The target was the cytochrome b5 heme-binding domain of mouse membrane-associated progesterone receptor component 2.

Target sequence: DFSLEQLRQYDGARTPRILLAVNGKVFDVTKGSKFYGPAGPYGIFAGRDASRGLATFCLDKDALRDEYDDLSDLNAVQMESVREWEMQFKEKYDYVGRLL

The site combined aromatic target residues (F35, Y36, Y42, F57, W85, F89) with charged ones (K31, K34, E80, E84, K92). The starting design was a helical minibinder of 82 residues.

Starting sequence: SNQAAREKAQARRAAKKAEKVLNEIVAIEKEEKAKGGSPESIENLSIAKFFLNMILKGLRKMKRPYNVENAQELIKRVKALL

All structures and outcomes were computed rather than measured, with binding judged from predicted interfaces. Each mutant was made from the incumbent, the best design so far, and compared with it. Mutations always refer to the binder.

## Mutant 1: S46R/F51W/L74A

In helix 2, S46 hydrogen-bonded to target K92, and F51 lay against target F35, Y36, Y42 and W85. L74, in helix 3, touched target P41, Y42 and L59.

The variant showed essentially unchanged predicted binding, and the starting design stayed. R46 lost its partner, W51 gave up target F35 but hydrogen-bonded to Y36, and A74 made a backbone hydrogen bond to target Y42. Gains may have offset losses.

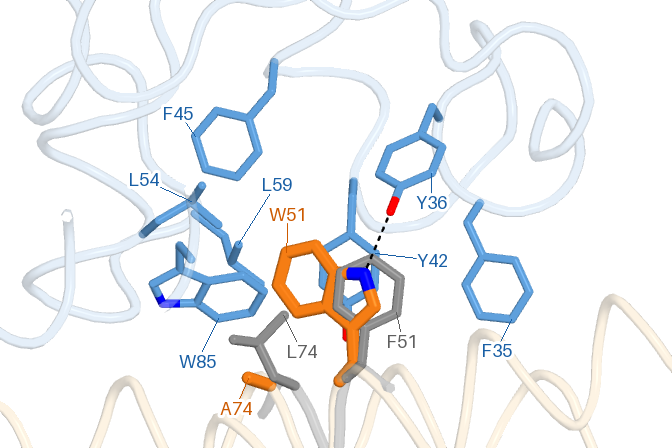
F51W and L74A near target F35, Y36, Y42 and W85, with old side chains gray, new ones orange and target residues blue. The close-ups each come from a single predicted structure, whose polar contacts are dashed; the description keeps to bonds found in a majority of the models.

## Mutant 2: N44A/E73D/L74H

N44 grazed target K34 and F35, E73 had no lasting partner, and L74 covered target P41, Y42 and L59.

Versus the incumbent, this mutant was predicted to bind about equally well and was not kept. A44 and D73 made only marginal contact, while H74 touched target Y42, F57 and L59. With alanine also tolerated, position 74 seemed not to require leucine.

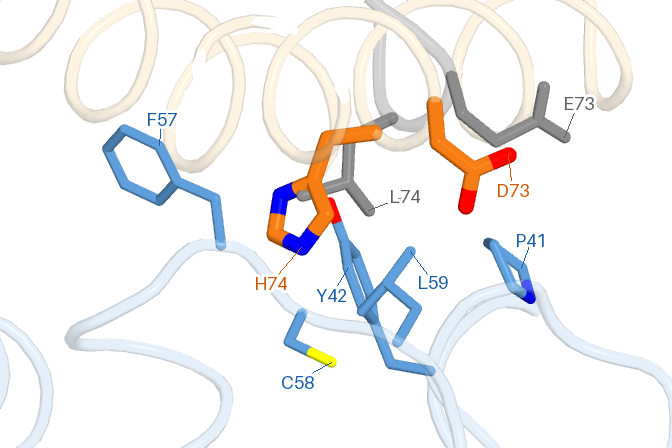
L74H and E73D near target Y42, F57 and L59.

## Mutant 3: S46P/A48F/L81A

S46 bonded to target K92, and A48 rested on target F35. L81 touched target K34, F35 and P41, its backbone hydrogen-bonding to K34.

On this prediction, the mutations would make binding far weaker. No reliable complex emerged. Proline may have distorted helix 2, phenylalanine crowded a small space, or alanine removed useful packing.

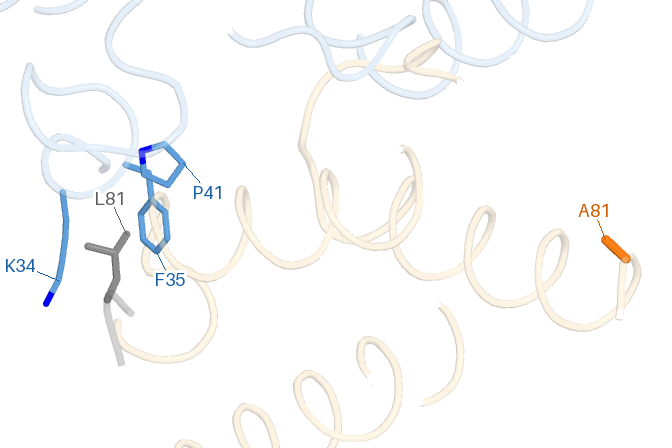
L81A near target K34, F35 and P41, with the mutant laid onto the incumbent's pose.

## Mutant 4: M54K/K61H/R77D

M54 lay against target E84 and W85, K61 formed a salt bridge with target E80, and R77 touched target P41.

Predicted binding strength seemed lower than for the incumbent. K54 paired with target E84 and hydrogen-bonded to S81, and D77 still touched target P41, but H61 made no contact. The new polar interactions perhaps failed to repay the lost bridge and some lost packing nearby.

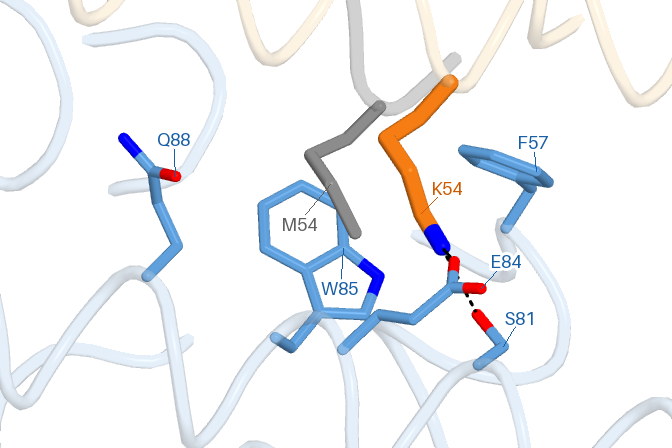
M54K near target S81, E84 and W85.

## Mutant 5: E43D/F51Y/L74K

E43 formed salt bridges with target K31 and K92. F51 occupied the target's aromatic cluster, and L74 lay beside target L59.

Modelled binding went down sharply, and the binder could not be placed with confidence. Aspartate has less reach than glutamate, while tyrosine and lysine brought polar groups to nonpolar contacts. Any of these could have contributed.

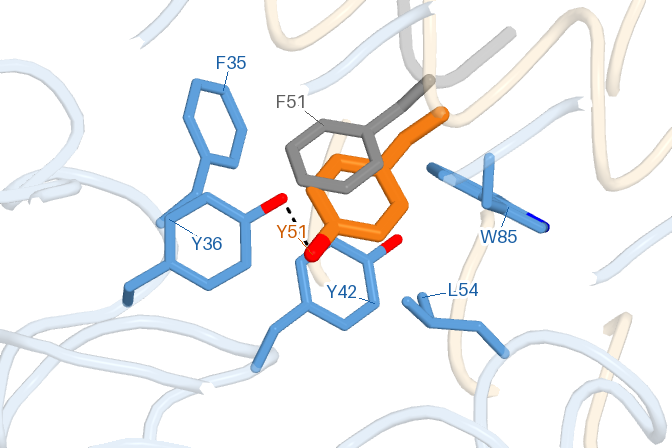
F51Y near target F35, Y36, Y42 and W85.

## Mutant 6: K17T/F51L/P65I

Neither K17 in helix 1 nor P65 in helix 2 engaged the target. F51 touched target F35, Y36, Y42 and W85.

With these mutations, the binder was expected to bind far better, and all three were carried forward. L51 retained target F35, Y42 and W85, while T17 and I65 made no contact. Leucine may have fitted the cluster more easily, or removing proline may have steadied the helix; neither effect was isolated.

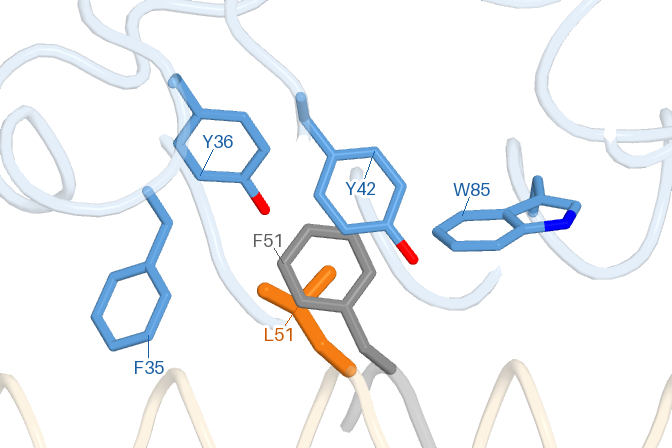
F51L near target F35, Y36, Y42 and W85.

## Mutant 7: E43R/I47P/F50A

Along helix 2, E43 paired with target K31, I47 touched target K31 and F35, and F50 lay against target Q88, F89, K92 and Y93.

The variant showed greatly reduced predicted binding, with no dependable pose. Charge reversal beside a lysine, a helix-breaking proline and removal of an aromatic ring were all plausible causes.

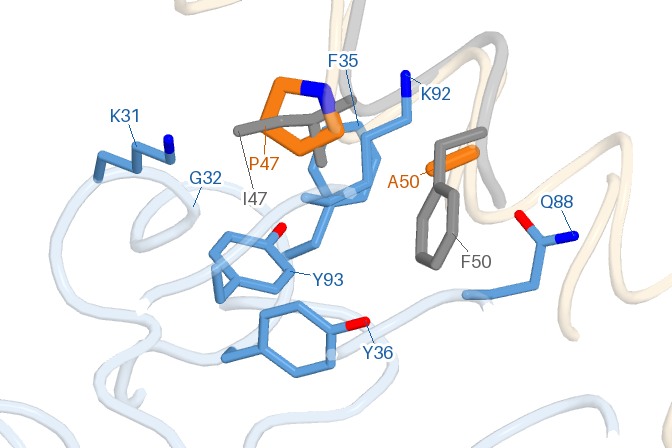
I47P and F50A near target K31, F35, Q88, K92 and Y93.

## Mutant 8: E43D/I55V/K57R

E43 and K57 formed salt bridges with target K31 and E84, respectively. I55 touched target F57.

Versus the incumbent, the mutant was predicted to bind far worse. V55 kept its contact, but D43 lost the target and R57 only brushed target E84 and Q88. Preserving charge did not preserve either bridge, suggesting that side-chain length and shape mattered.

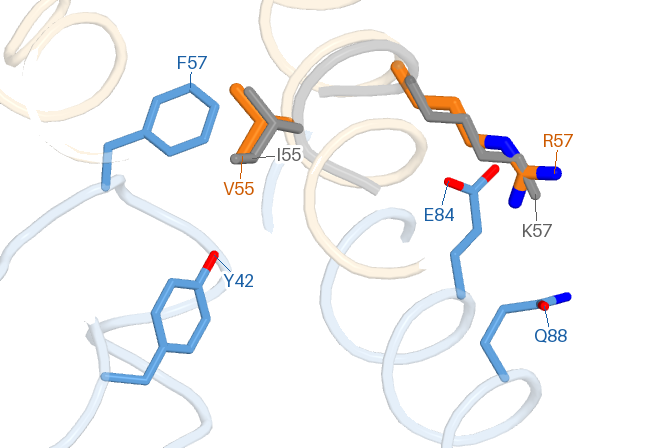
I55V and K57R near target F57, E84 and Q88.

## Mutant 9: A15L/A18I/N67G

A15 and A18, in helix 1, had no target partners. The loop residue N67 touched target F57 and hydrogen-bonded to the backbone of T56.

On this prediction, the mutations would make binding stronger, and the mutant became the incumbent. L15 and G67 made no contact, but the binder settled into a different position. Its I18 met target F57, T17 met target L59, V21 met target Y42, and E7 hydrogen-bonded to target N75. Recruiting helix 1 probably outweighed the contacts lost around the loop.

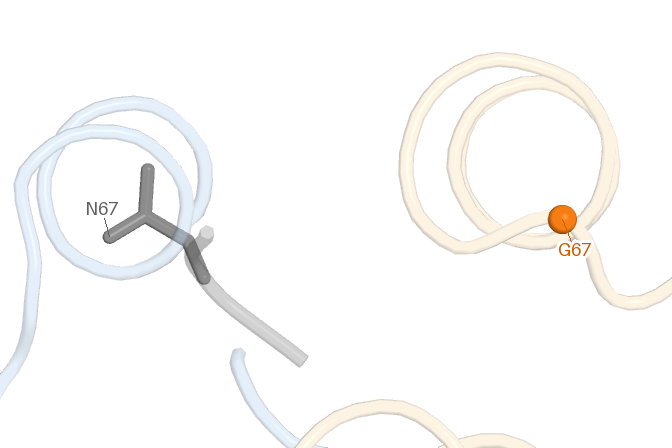
N67G, with the old binder laid onto the new pose and no target residue close enough to draw.

## Mutant 10: I25R/L51W/M54F

I25 touched target F35, L51 sat among target F35, Y42 and W85, and M54 lay against target W85 and Q88.

Predicted binding strength seemed far lower than for the incumbent. R25 lost contact, W51 again exchanged target F35 for a hydrogen bond to Y36, and F54 touched target L54, F57 and W85. Reduced coverage of target F35 may have hurt, although tryptophan had been tolerated in mutant 1.

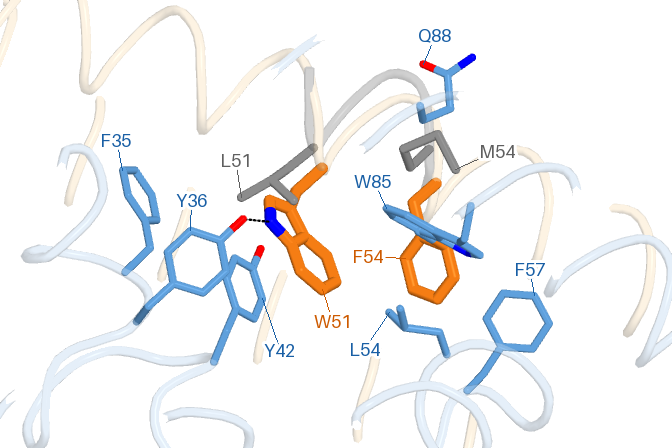
L51W and M54F near target F35, Y36, L54, F57 and W85.

## Mutant 11: I28V/E43Q/K61I

I28 spanned target K34, F35 and P41, and E43 paired with target K31. K61 now bridged to target E80 and E84 and hydrogen-bonded to S81.

Modelled binding went down. V28 reached only target F35, Q43 touched target K31 without a salt bridge, and I61 merely grazed target V77. Lost charge pairing and thinner packing were both likely costs.

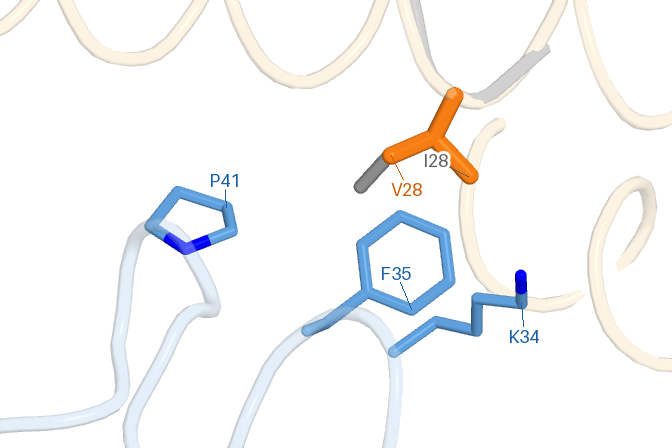
I28V near target K34, F35 and P41.

## Mutant 12: T17V/I18V/A27E

In helix 1, T17 touched target L59 and I18 touched target F57, while A27 had no partner.

With these mutations, the binder was expected to bind far worse. None of the new residues engaged the target, and the binder's E7 and E32 lost their polar contacts. These modest substitutions may have unseated helix 1.

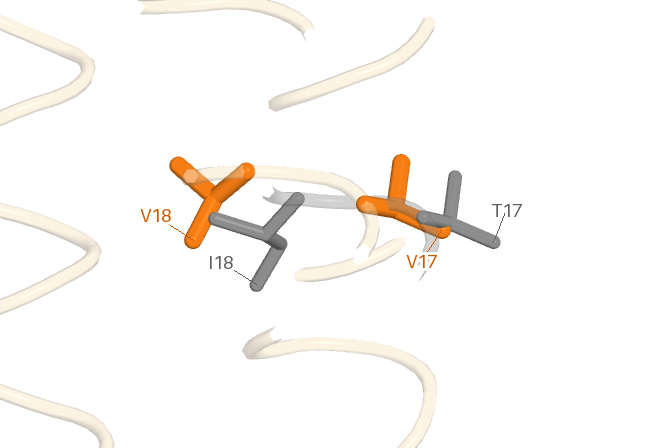
T17V and I18V, with the old binder laid onto the new pose and no target residue close enough to draw.

## Mutant 13: V21P/E24R/K61Y

V21 touched target Y42 and L59, E24 lay against target P41, and K61 bonded to target E80, S81 and E84.

The variant showed reduced predicted binding. R24 hydrogen-bonded to the backbone of target A39 and G40, but P21 exchanged target Y42 for P41, and Y61 only skimmed target S81. The lost salt bridges, or proline within a helix, probably outweighed the gains.

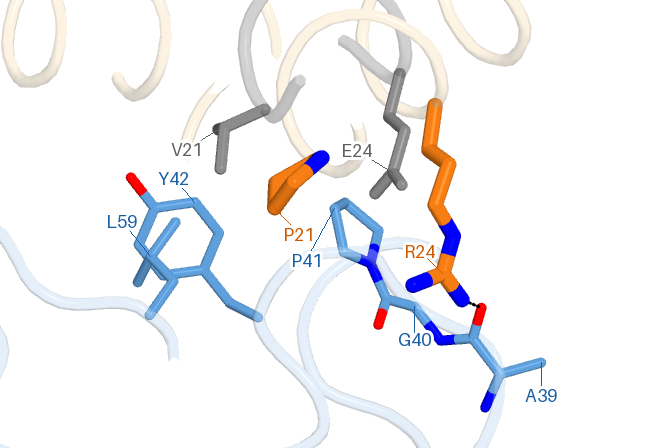
E24R and V21P near target A39, G40, P41, Y42 and L59.

## Mutant 14: A14N/I47Y/Y66L

A14 lightly touched target T56 and F57, I47 lay against target K31 and F35, and Y66 met target V77.

Versus the incumbent, this mutant was predicted to bind far worse. N14 hydrogen-bonded to the backbone of target T56, and Y47 extended to target G32, K92 and Y93. However, L66 lost contact and the binder's E43 lost its salt bridge, possibly disturbed by the bulky tyrosine nearby.

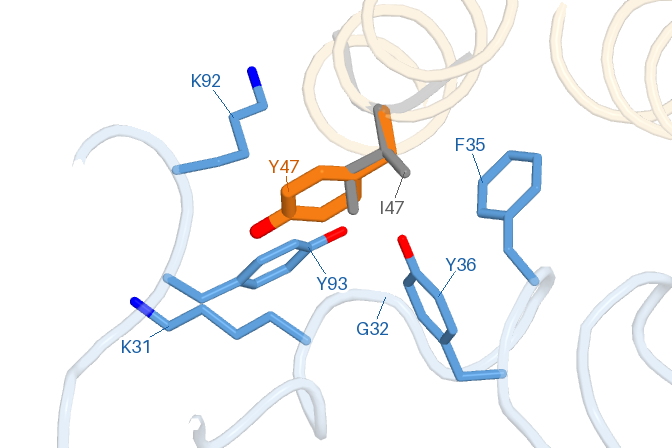
I47Y near target K31, G32, F35, K92 and Y93.

## Mutant 15: V21I/S46Y/L51W

V21 touched target Y42 and L59, S46 hydrogen-bonded to target K92, and L51 contacted target F35, Y42 and W85.

On this prediction, the mutations would make binding weaker. I21 kept the same partners, Y46 lost the hydrogen bond, and W51 again favored target Y36 over F35. The binder's I25 also left target F35, suggesting that tryptophan suited this arrangement less well than leucine.

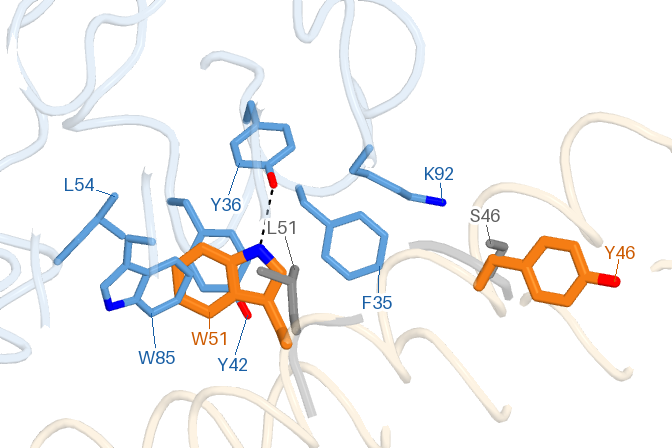
L51W and S46Y near target F35, Y36, W85 and K92.

## Mutant 16: A14E/E43S/F50L

A14 sat at the edge of target T56 and F57, E43 paired with target K31, and F50 covered target Q88, F89 and K92.

Predicted binding strength seemed lower than for the incumbent. E14 made fuller contact with its neighbors, but S43 made none and L50 retained only target K92. The smaller side chains probably lacked the necessary reach.

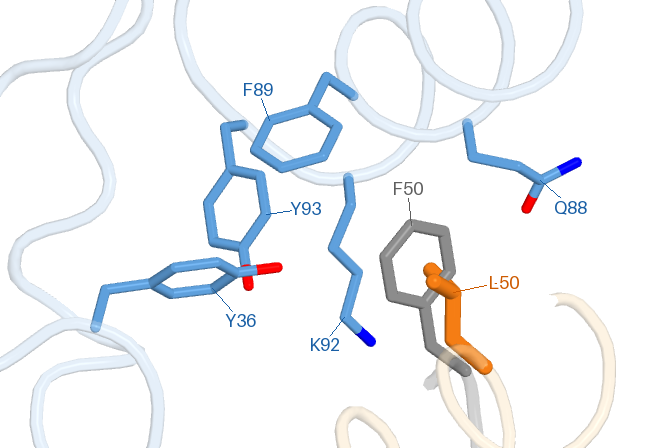
F50L near target Q88, F89 and K92.

## Mutant 17: T17W/I28K/M54L

T17 touched target L59, I28 spanned target K34, F35 and P41, and M54 lay against target W85 and Q88.

Modelled binding went down. Each replacement kept the same partners, so the contacts did not explain the result. Repulsion between the binder's K28 and target K34 was one possibility.

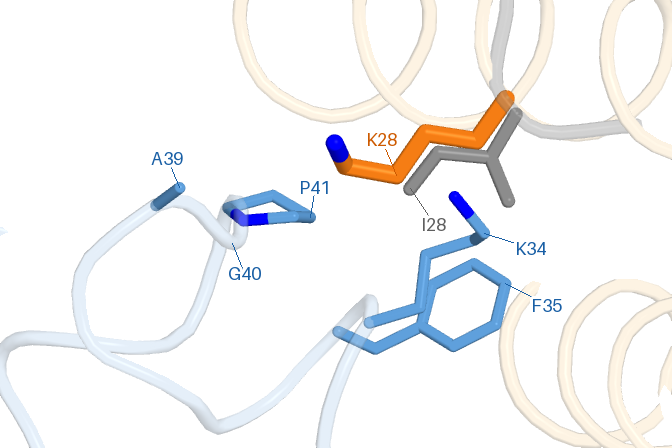
I28K near target K34, F35 and P41.

## Mutant 18: E32Q/L51Y/Y66D

E32 formed a salt bridge with target K34, L51 sat among target F35, Y42 and W85, and Y66 touched target V77.

With these mutations, the binder was expected to bind far worse, and no credible complex was obtained. Tyrosine at 51 had accompanied the same result in mutant 5, perhaps because its hydroxyl fitted poorly. The changes at 32 and 66 could also have been responsible.

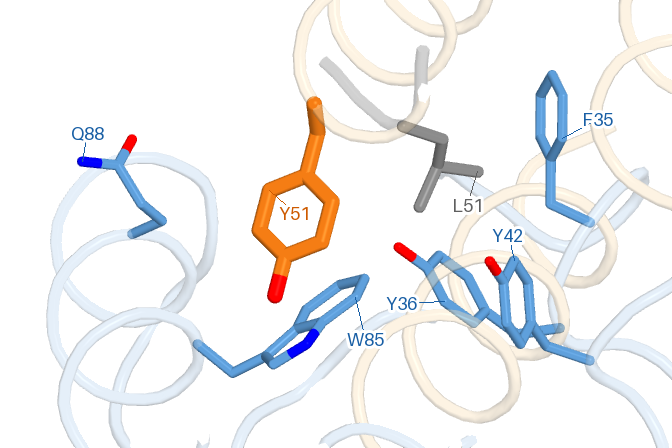
L51Y near target F35, Y42 and W85, with the mutant laid onto the incumbent's pose.

## The final design

The best design was mutant 9, which carried A15L/K17T/A18I/F51L/P65I/N67G. It was predicted to bind far better than the starting design, through a confidently modelled interface formed by helices 1 and 2.

Final sequence: SNQAAREKAQARRALKTIEKVLNEIVAIEKEEKAKGGSPESIENLSIAKFLLNMILKGLRKMKRIYGVENAQELIKRVKALL

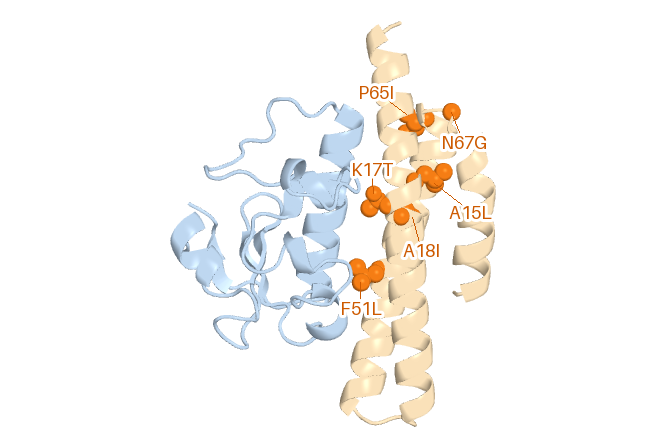
The final complex, with the target pale blue, the binder pale orange and side chains differing from the start shown as orange spheres.

## What the target wants

The predictions favored mid-sized nonpolar side chains against the target's aromatic surface. Binder L51 met target F35, Y42 and W85, while I25, I28, I47 and A48 surrounded target F35. Binder T17, I18 and V21 covered target L59, F57 and Y42. Larger side chains served along the adjoining target helix, with binder F50 against target Q88, F89 and K92, and M54 against target W85 and Q88.

At the rim, the predictions favored long, complementary charges: binder E43 for target K31, E31 and E32 for target K34, and K61 for target E80 and E84. Binder S46 supplied a hydrogen bond to target K92. Every mutant that replaced E43, F50, M54 or K61 had weaker predicted binding, though none changed that residue alone.

With the same caution, the predictions argued against new prolines in the interface helices, tyrosine at 47 or 51, tryptophan at 51 in the final pose, and shortening or neutralizing the charged partners. Additional hydrogen bonds did not, by themselves, signal better predicted binding.